# A nanobody against a helical face of a MerR regulator

The target is a MerR family transcriptional regulator from Rhodoblastus, possibly a single domain of it. Its site mixes nonpolar side chains with histidines, aspartates and arginines, so a binder must cover greasy surface without stranding charges away from water.

Target sequence: MQSRTFILQARIEAEELEQWCAEGWLLPCATESGREFSDIDLARAHFIRDLLALGVNREGVPIVLDLVDQIHGLRRMTRDLMEAVKALQEERDAK

Starting nanobody: EVQLVESGGGLVQPGGSLRLSCVGSGRFFRLSSVGWYRQAPGQEPEFLARIILNGNAEYADSVKGRFTISRDLAKSTVYLQMDYLKPEDTAVYYCNAISYLDLEIAWGQGTQVTVSS

Folding the sequences together gives this model.
Amino acid sequence: MQSRTFILQARIEAEELEQWCAEGWLLPCATESGREFSDIDLARAHFIRDLLALGVNREGVPIVLDLVDQIHGLRRMTRDLMEAVKALQEERDAK
Amino acid sequence: EVQLVESGGGLVQPGGSLRLSCVGSGRFFRLSSVGWYRQAPGQEPEFLARIILNGNAEYADSVKGRFTISRDLAKSTVYLQMDYLKPEDTAVYYCNAISYLDLEIAWGQGTQVTVSS
Repeated sequence: MQSRTFILQARIEAEELEQWCAEGWLLPCATESGREFSDIDLARAHFIRDLLALGVNREGVPIVLDLVDQIHGLRRMTRDLMEAVKALQEERDAK
Repeated sequence: EVQLVESGGGLVQPGGSLRLSCVGSGRFFRLSSVGWYRQAPGQEPEFLARIILNGNAEYADSVKGRFTISRDLAKSTVYLQMDYLKPEDTAVYYCNAISYLDLEIAWGQGTQVTVSS
């Protein structure tokens, strides 16, 4: 989705959008038509809003986002490994 | 992999009340914020209310004072209490959950609310 629709759905101001992108808190895809925001970006924007509302200060927000990104990375690696193990098991069972 | 089911919609007279329920499931539903939206035919979706982890709630100005969002963690359920209903409140009501650890947005299927005499 484009910035205008994203601002409305995330319930943030245009100034906040620019600040969060500049700080690297949001990382939308750049395309020929400008920035495109995904459902992941929308969930991340809501998460940032909620962290601030819970009292996490601005120095803490990027730390939390980095930890969540690392959790996502680890889960993907685990899922890929489990899929590889399942494929090896099926190969052995077929013999 | 949060899944949501709305219920509690129906036909009600103007001035009446309804309580909508959003029952959530999935590994990280407890670590989600939950919101209510509505959409009337030919209209864009409208945000109504959202509740975050500490129980703080946010409301759209159009429903403030008439609608109340609440959460029952034991039942994995979020409620929308709607009072003093008006014909303008007629719409399909949806809940969504934003799972912080999955960075996912899950939507329910919607429940119809009709306010008519």

Numbering runs sequentially along each chain, without an antibody scheme. All structures and outcomes here are model predictions rather than laboratory findings. Each variant modifies the reference, the best design so far, and is compared with it.

## CDR2 and the CDR3 loop

The first variant is I52M/L101W. Binder Ile52 lies against target Asp50 and Leu54, while the backbone of Leu101 hydrogen-bonds to target Arg75. The variant ranks higher and becomes the reference. Trp101 adds packing on Arg75 and a backbone bond to target His72. Met52 keeps Asp50, which also gains a backbone bond from binder Leu53. Either change could be responsible.

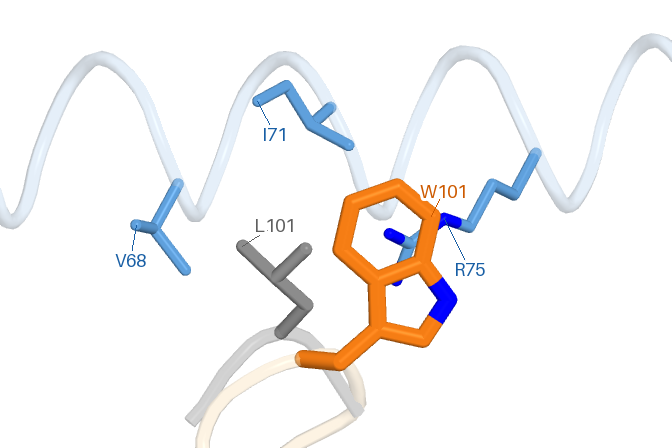
L101W beside target Val68, Ile71 and Arg75, with the old side chain gray, the new one orange and target residues blue. The close-ups each come from a single predicted structure, whose polar contacts are dashed; the text goes by what most predictions agree on, which may be fewer bonds.

In L53Y/Y59S, binder Leu53 starts against target Asp50 and Leu54, and Tyr59 grazes target Arg11. A weaker binder is expected. The pose shifts and Tyr53 loses the Asp50 bond, perhaps because its ring fits poorly; Ser59 stays marginal.

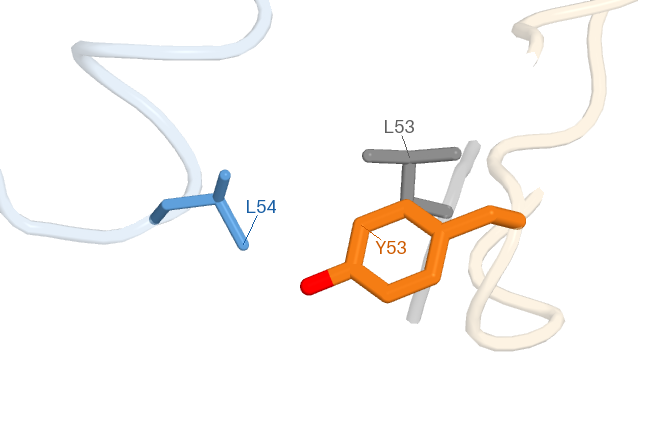
L53Y near target Leu54, with the old binder laid onto the new pose.

Y100I/W101E replaces two aromatics: Tyr100, which touches target His46, Phe47 and Asp50, and Trp101, on target Arg75. It ranks lower. Ile100 finds no lasting contact, and Glu101 keeps only a backbone bond to Arg75, forming no salt bridge. Lost ring packing is the likely cost.

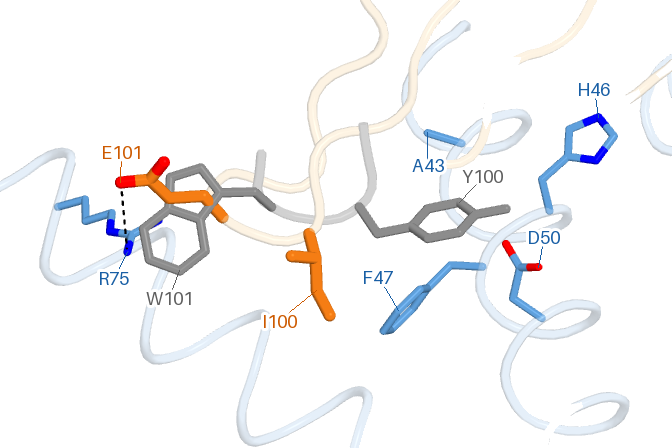
Y100I/W101E with target Ala43, His46, Phe47, Asp50 and Arg75.

Y100F/L103S removes the hydroxyl of Tyr100, a hydrogen-bond partner of target Asp50, and shortens Leu103, which covers target Ile40, Ala43 and His72. The pair is expected to hurt. Phe100 settles among target Ala43, Arg44, Phe47, Val68 and His72, while Ser103 only hydrogen-bonds to His72. The missing hydroxyl or the lost nonpolar cover could explain this.

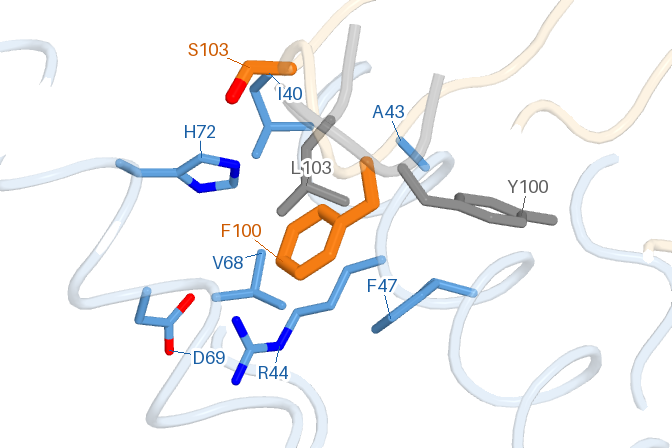
Y100F/L103S with target Ile40, Arg44, Phe47 and His72.

## The patch around target Leu42 and Ala43

N54T/I105F alters binder Asn54, which brushes target Asp50, Ala53 and Leu54, and Ile105, which rests on target Asp39 and Leu42. This variant ranks lower. Yet Thr54 packs against Ala53 and Leu54, and Phe105 adds target Ala43, so the contacts do not explain the result.

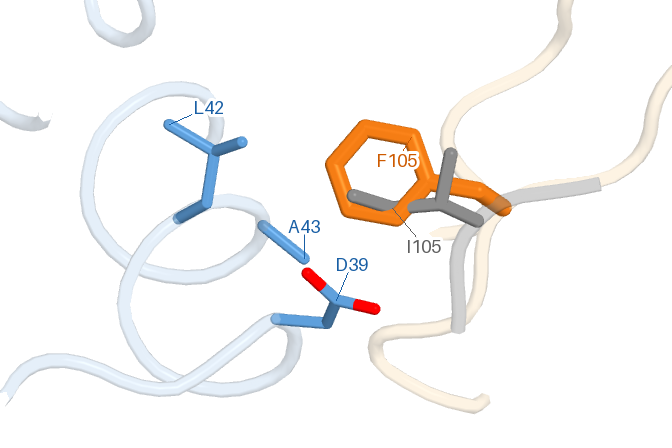
I105F with target Asp39, Leu42 and Ala43.

I98P/I105V changes Ile98, lying on target Ala43 and His46, and trims Ile105 at target Asp39 and Leu42. The result is expected to be a much stronger binder and becomes the reference. Both new residues keep those partners, but binder Tyr100 trades His46 and Asp50 for a pocket lined by target Ala43, Arg44, Phe47, Val68 and His72, hydrogen-bonding to Arg44 and Asp69. Proline restricts the backbone and may favor this arrangement, though valine's share is unknown.

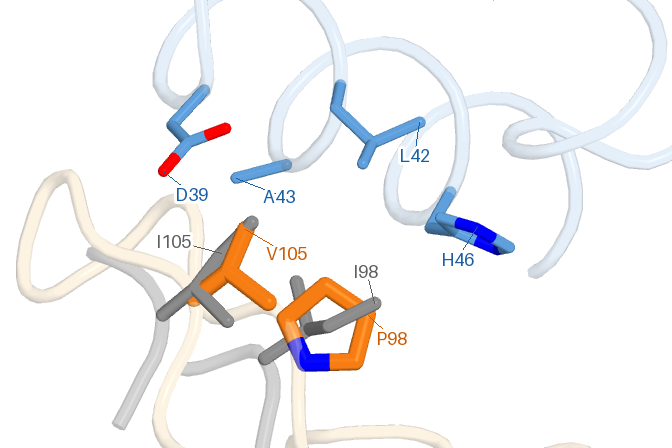
I98P/I105V with target Asp39, Leu42, Ala43 and His46.

P98L/Y100W enlarges both Pro98, on target Ala43 and His46, and the pocket-bound Tyr100. The changes are expected to hurt. Leu98 adds target Leu42, and Trp100 reaches target Ile40 but lacks the bonds to Arg44 and Asp69. Extra bulk apparently cannot replace the hydroxyl, the proline's rigidity, or both.

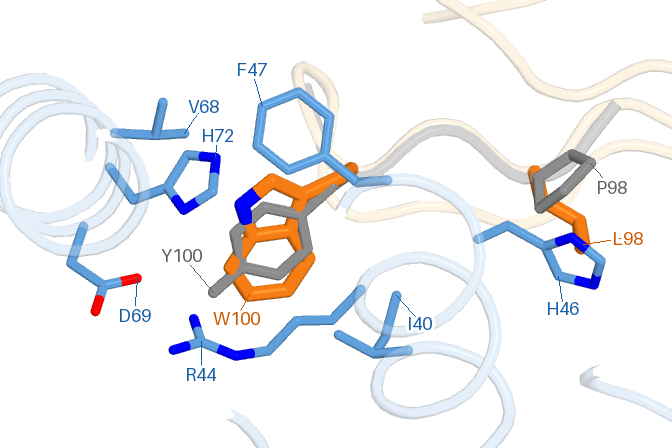
P98L/Y100W with target Ile40, Arg44, His46, Phe47 and Asp69.

## The rim and the contact with target Asp50

S32A/E104I concerns the periphery: binder Ser32 has no consistent partner, and Glu104 only skims target Ala43. It ranks higher and is carried forward as the reference. Neither replacement gains a contact, and binder Trp101 loses its backbone bond to target His72. Contacts leave the gain unexplained; an effect on loop shape is possible.

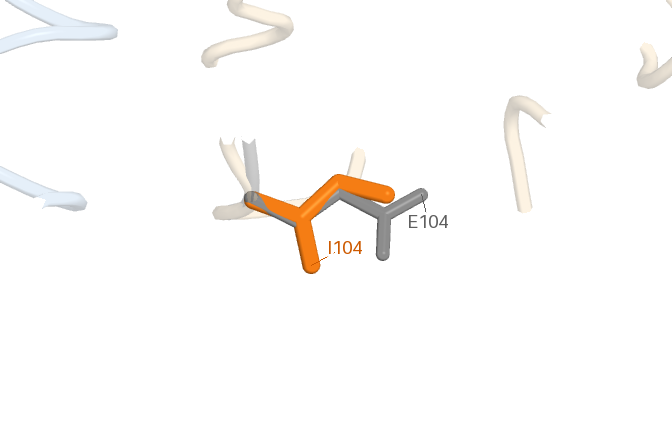
E104I, with no target residue close enough to be drawn.

M52I/I104E restores two starting residues, replacing Met52, on target Arg49 and Asp50, and Ile104, at the fringe of target Ala43. It ranks far lower. Ile52 leans toward target Ala53 and Leu54, while binder Leu53 and Asn54 lose their bonds to target Asp50 and Ala53. Branching at position 52 may disturb CDR2, although the still peripheral Glu104 could contribute.

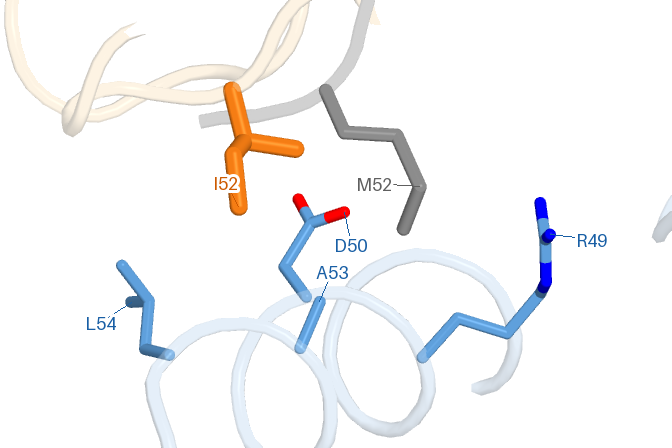
M52I with target Arg49, Asp50, Ala53 and Leu54.

## CDR2 and the surface around target Phe47

M52I/W101L again takes Met52 from target Arg49 and Asp50, and replaces Trp101, which now packs against target Phe47 and Val68. A much weaker binder is expected. Leu101 retains both partners, but Ile52 hardly reaches the target and the same CDR2 bonds disappear, pointing to position 52 as part of the cause.

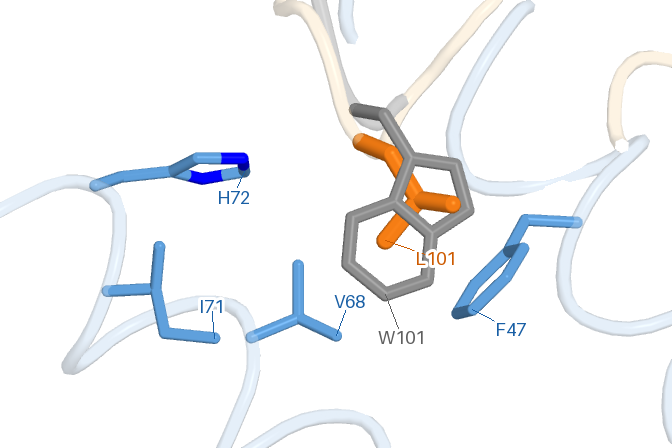
W101L with target Phe47, Val68, Ile71 and His72.

Y100R/V105F swaps Tyr100, bonded to target Arg44 and Asp69, and Val105, on target Asp39 and Leu42. The variant ranks far lower. No reliable binding geometry emerges, so the reason is speculative: arginine would bring positive charge beside Arg44, and phenylalanine might crowd its patch.

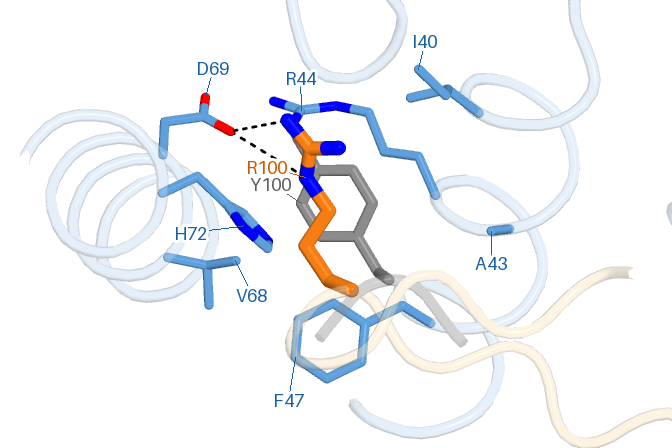
Y100R with target Arg44, Phe47, Val68, Asp69 and His72.

M52H/Y100I replaces Met52 at target Arg49 and Asp50, along with Tyr100 in its pocket. This is expected to hurt greatly. His52 hydrogen-bonds to Asp50, but binder Leu53 no longer does. Ile100 packs only against target Arg44 and Phe47, probably leaving the pocket underfilled.

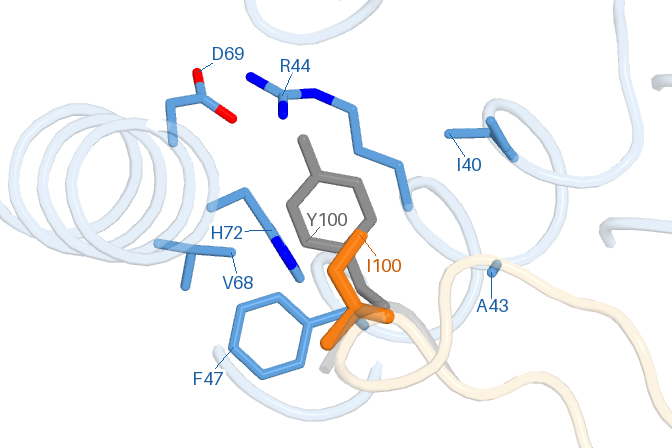
Y100I with target Ala43, Arg44, Phe47, Val68 and Asp69.

R50P/Y100K changes binder Arg50, which lies on target His46 near the like-charged Arg49, together with the pocket's Tyr100. It ranks much lower. The complex cannot be placed with confidence. Proline may distort the strand entering CDR2, and lysine may suit the partly nonpolar pocket poorly.

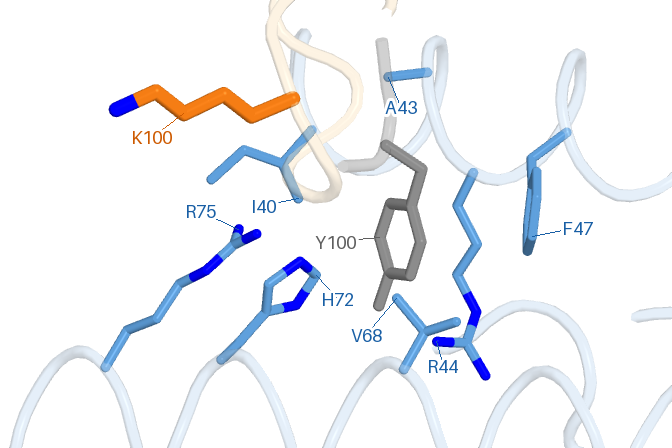
Y100K with target Arg44, Phe47, Val68 and His72, the variant laid onto the earlier design's pose.

M52I/W101F alters Met52, on target Arg49 and Asp50, and Trp101, on target Phe47 and Val68. It is expected to be a weaker binder. Phe101 preserves the tryptophan's contacts, whereas Ile52 packs only on target Ala53 and the CDR2 bonds vanish again. The milder penalty than with M52I/W101L suggests that a nonpolar ring serves position 101 better than leucine.

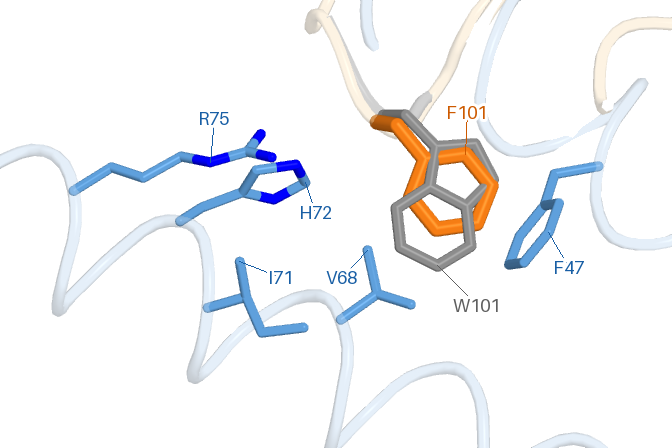
W101F with target Phe47, Val68, Ile71, His72 and Arg75.

M52D/W101Y puts polar groups at the same positions, replacing Met52 by target Asp50 and Trp101 by target Phe47 and Val68. The ranking falls sharply. Asp52 scarcely meets Asp50, plausibly through charge repulsion, and binder Leu53 loses its bond there. Tyr101 leaves the nonpolar pair to pack against and hydrogen-bond with target Arg75.

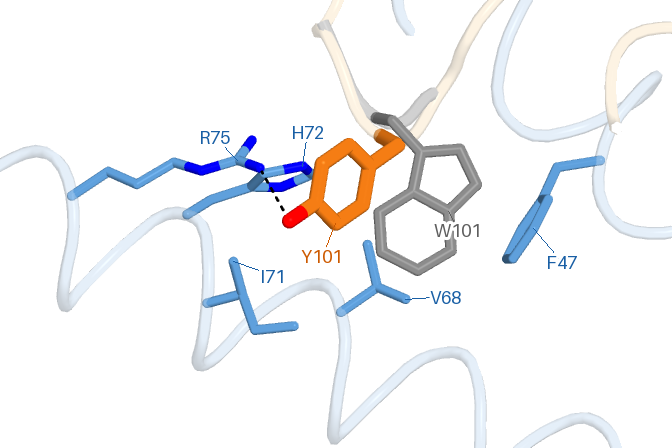
W101Y with target Phe47, Val68, Ile71, His72 and Arg75.

W101Y/I104L exchanges Trp101, on target Phe47 and Val68, and Ile104, which skims target Ala43. A far weaker binder is expected. Tyr101 again turns to target Arg75, Leu104 stays marginal, and binder Met52 and Val105 lose target Asp50 and Leu42, respectively. The polar bond probably fails to repay the lost packing, though Leu104 may share the blame.

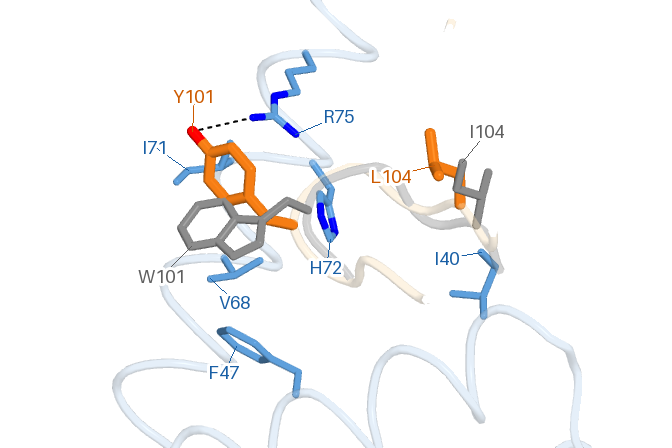
W101Y/I104L with target Ile40, Phe47, Val68 and Arg75.

## What this target wants

The best design combines I52M/L101W, I98P/I105V and S32A/E104I. It ranks far higher than the start, with a confidently predicted interface.

Its sequence: EVQLVESGGGLVQPGGSLRLSCVGSGRFFRLASVGWYRQAPGQEPEFLARIMLNGNAEYADSVKGRFTISRDLAKSTVYLQMDYLKPEDTAVYYCNAPSYWDLIVAWGQGTQVTVSS

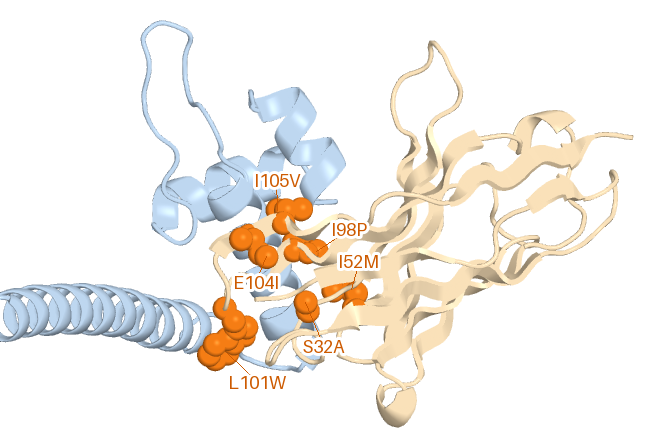
The whole final complex, with the target pale blue, the binder pale orange and side chains that differ from the start as orange spheres.

The predictions favor a CDR3 built around Tyr100, whose ring fills the pocket by target Phe47 while its hydroxyl can bond with Arg44 and Asp69. They favor tryptophan at 101 over target Phe47 and Val68, leucine at 103 on target Ile40 and His72, and compact Pro98 and Val105 along target Asp39 to His46. Ala32 and Ile104 are favored together, for unclear reasons.

In CDR2, flexible, unbranched Met52 accompanies the bond from the Leu53 backbone to target Asp50, while binder Glu58 forms salt bridges with target Arg11 and Arg49.

The predictions disfavor branched or polar residues at 52, charged or aliphatic ones at 100, tyrosine or glutamate at 101, and phenylalanine at 105. Since every change came paired, these preferences are inferences, firmest where they recur.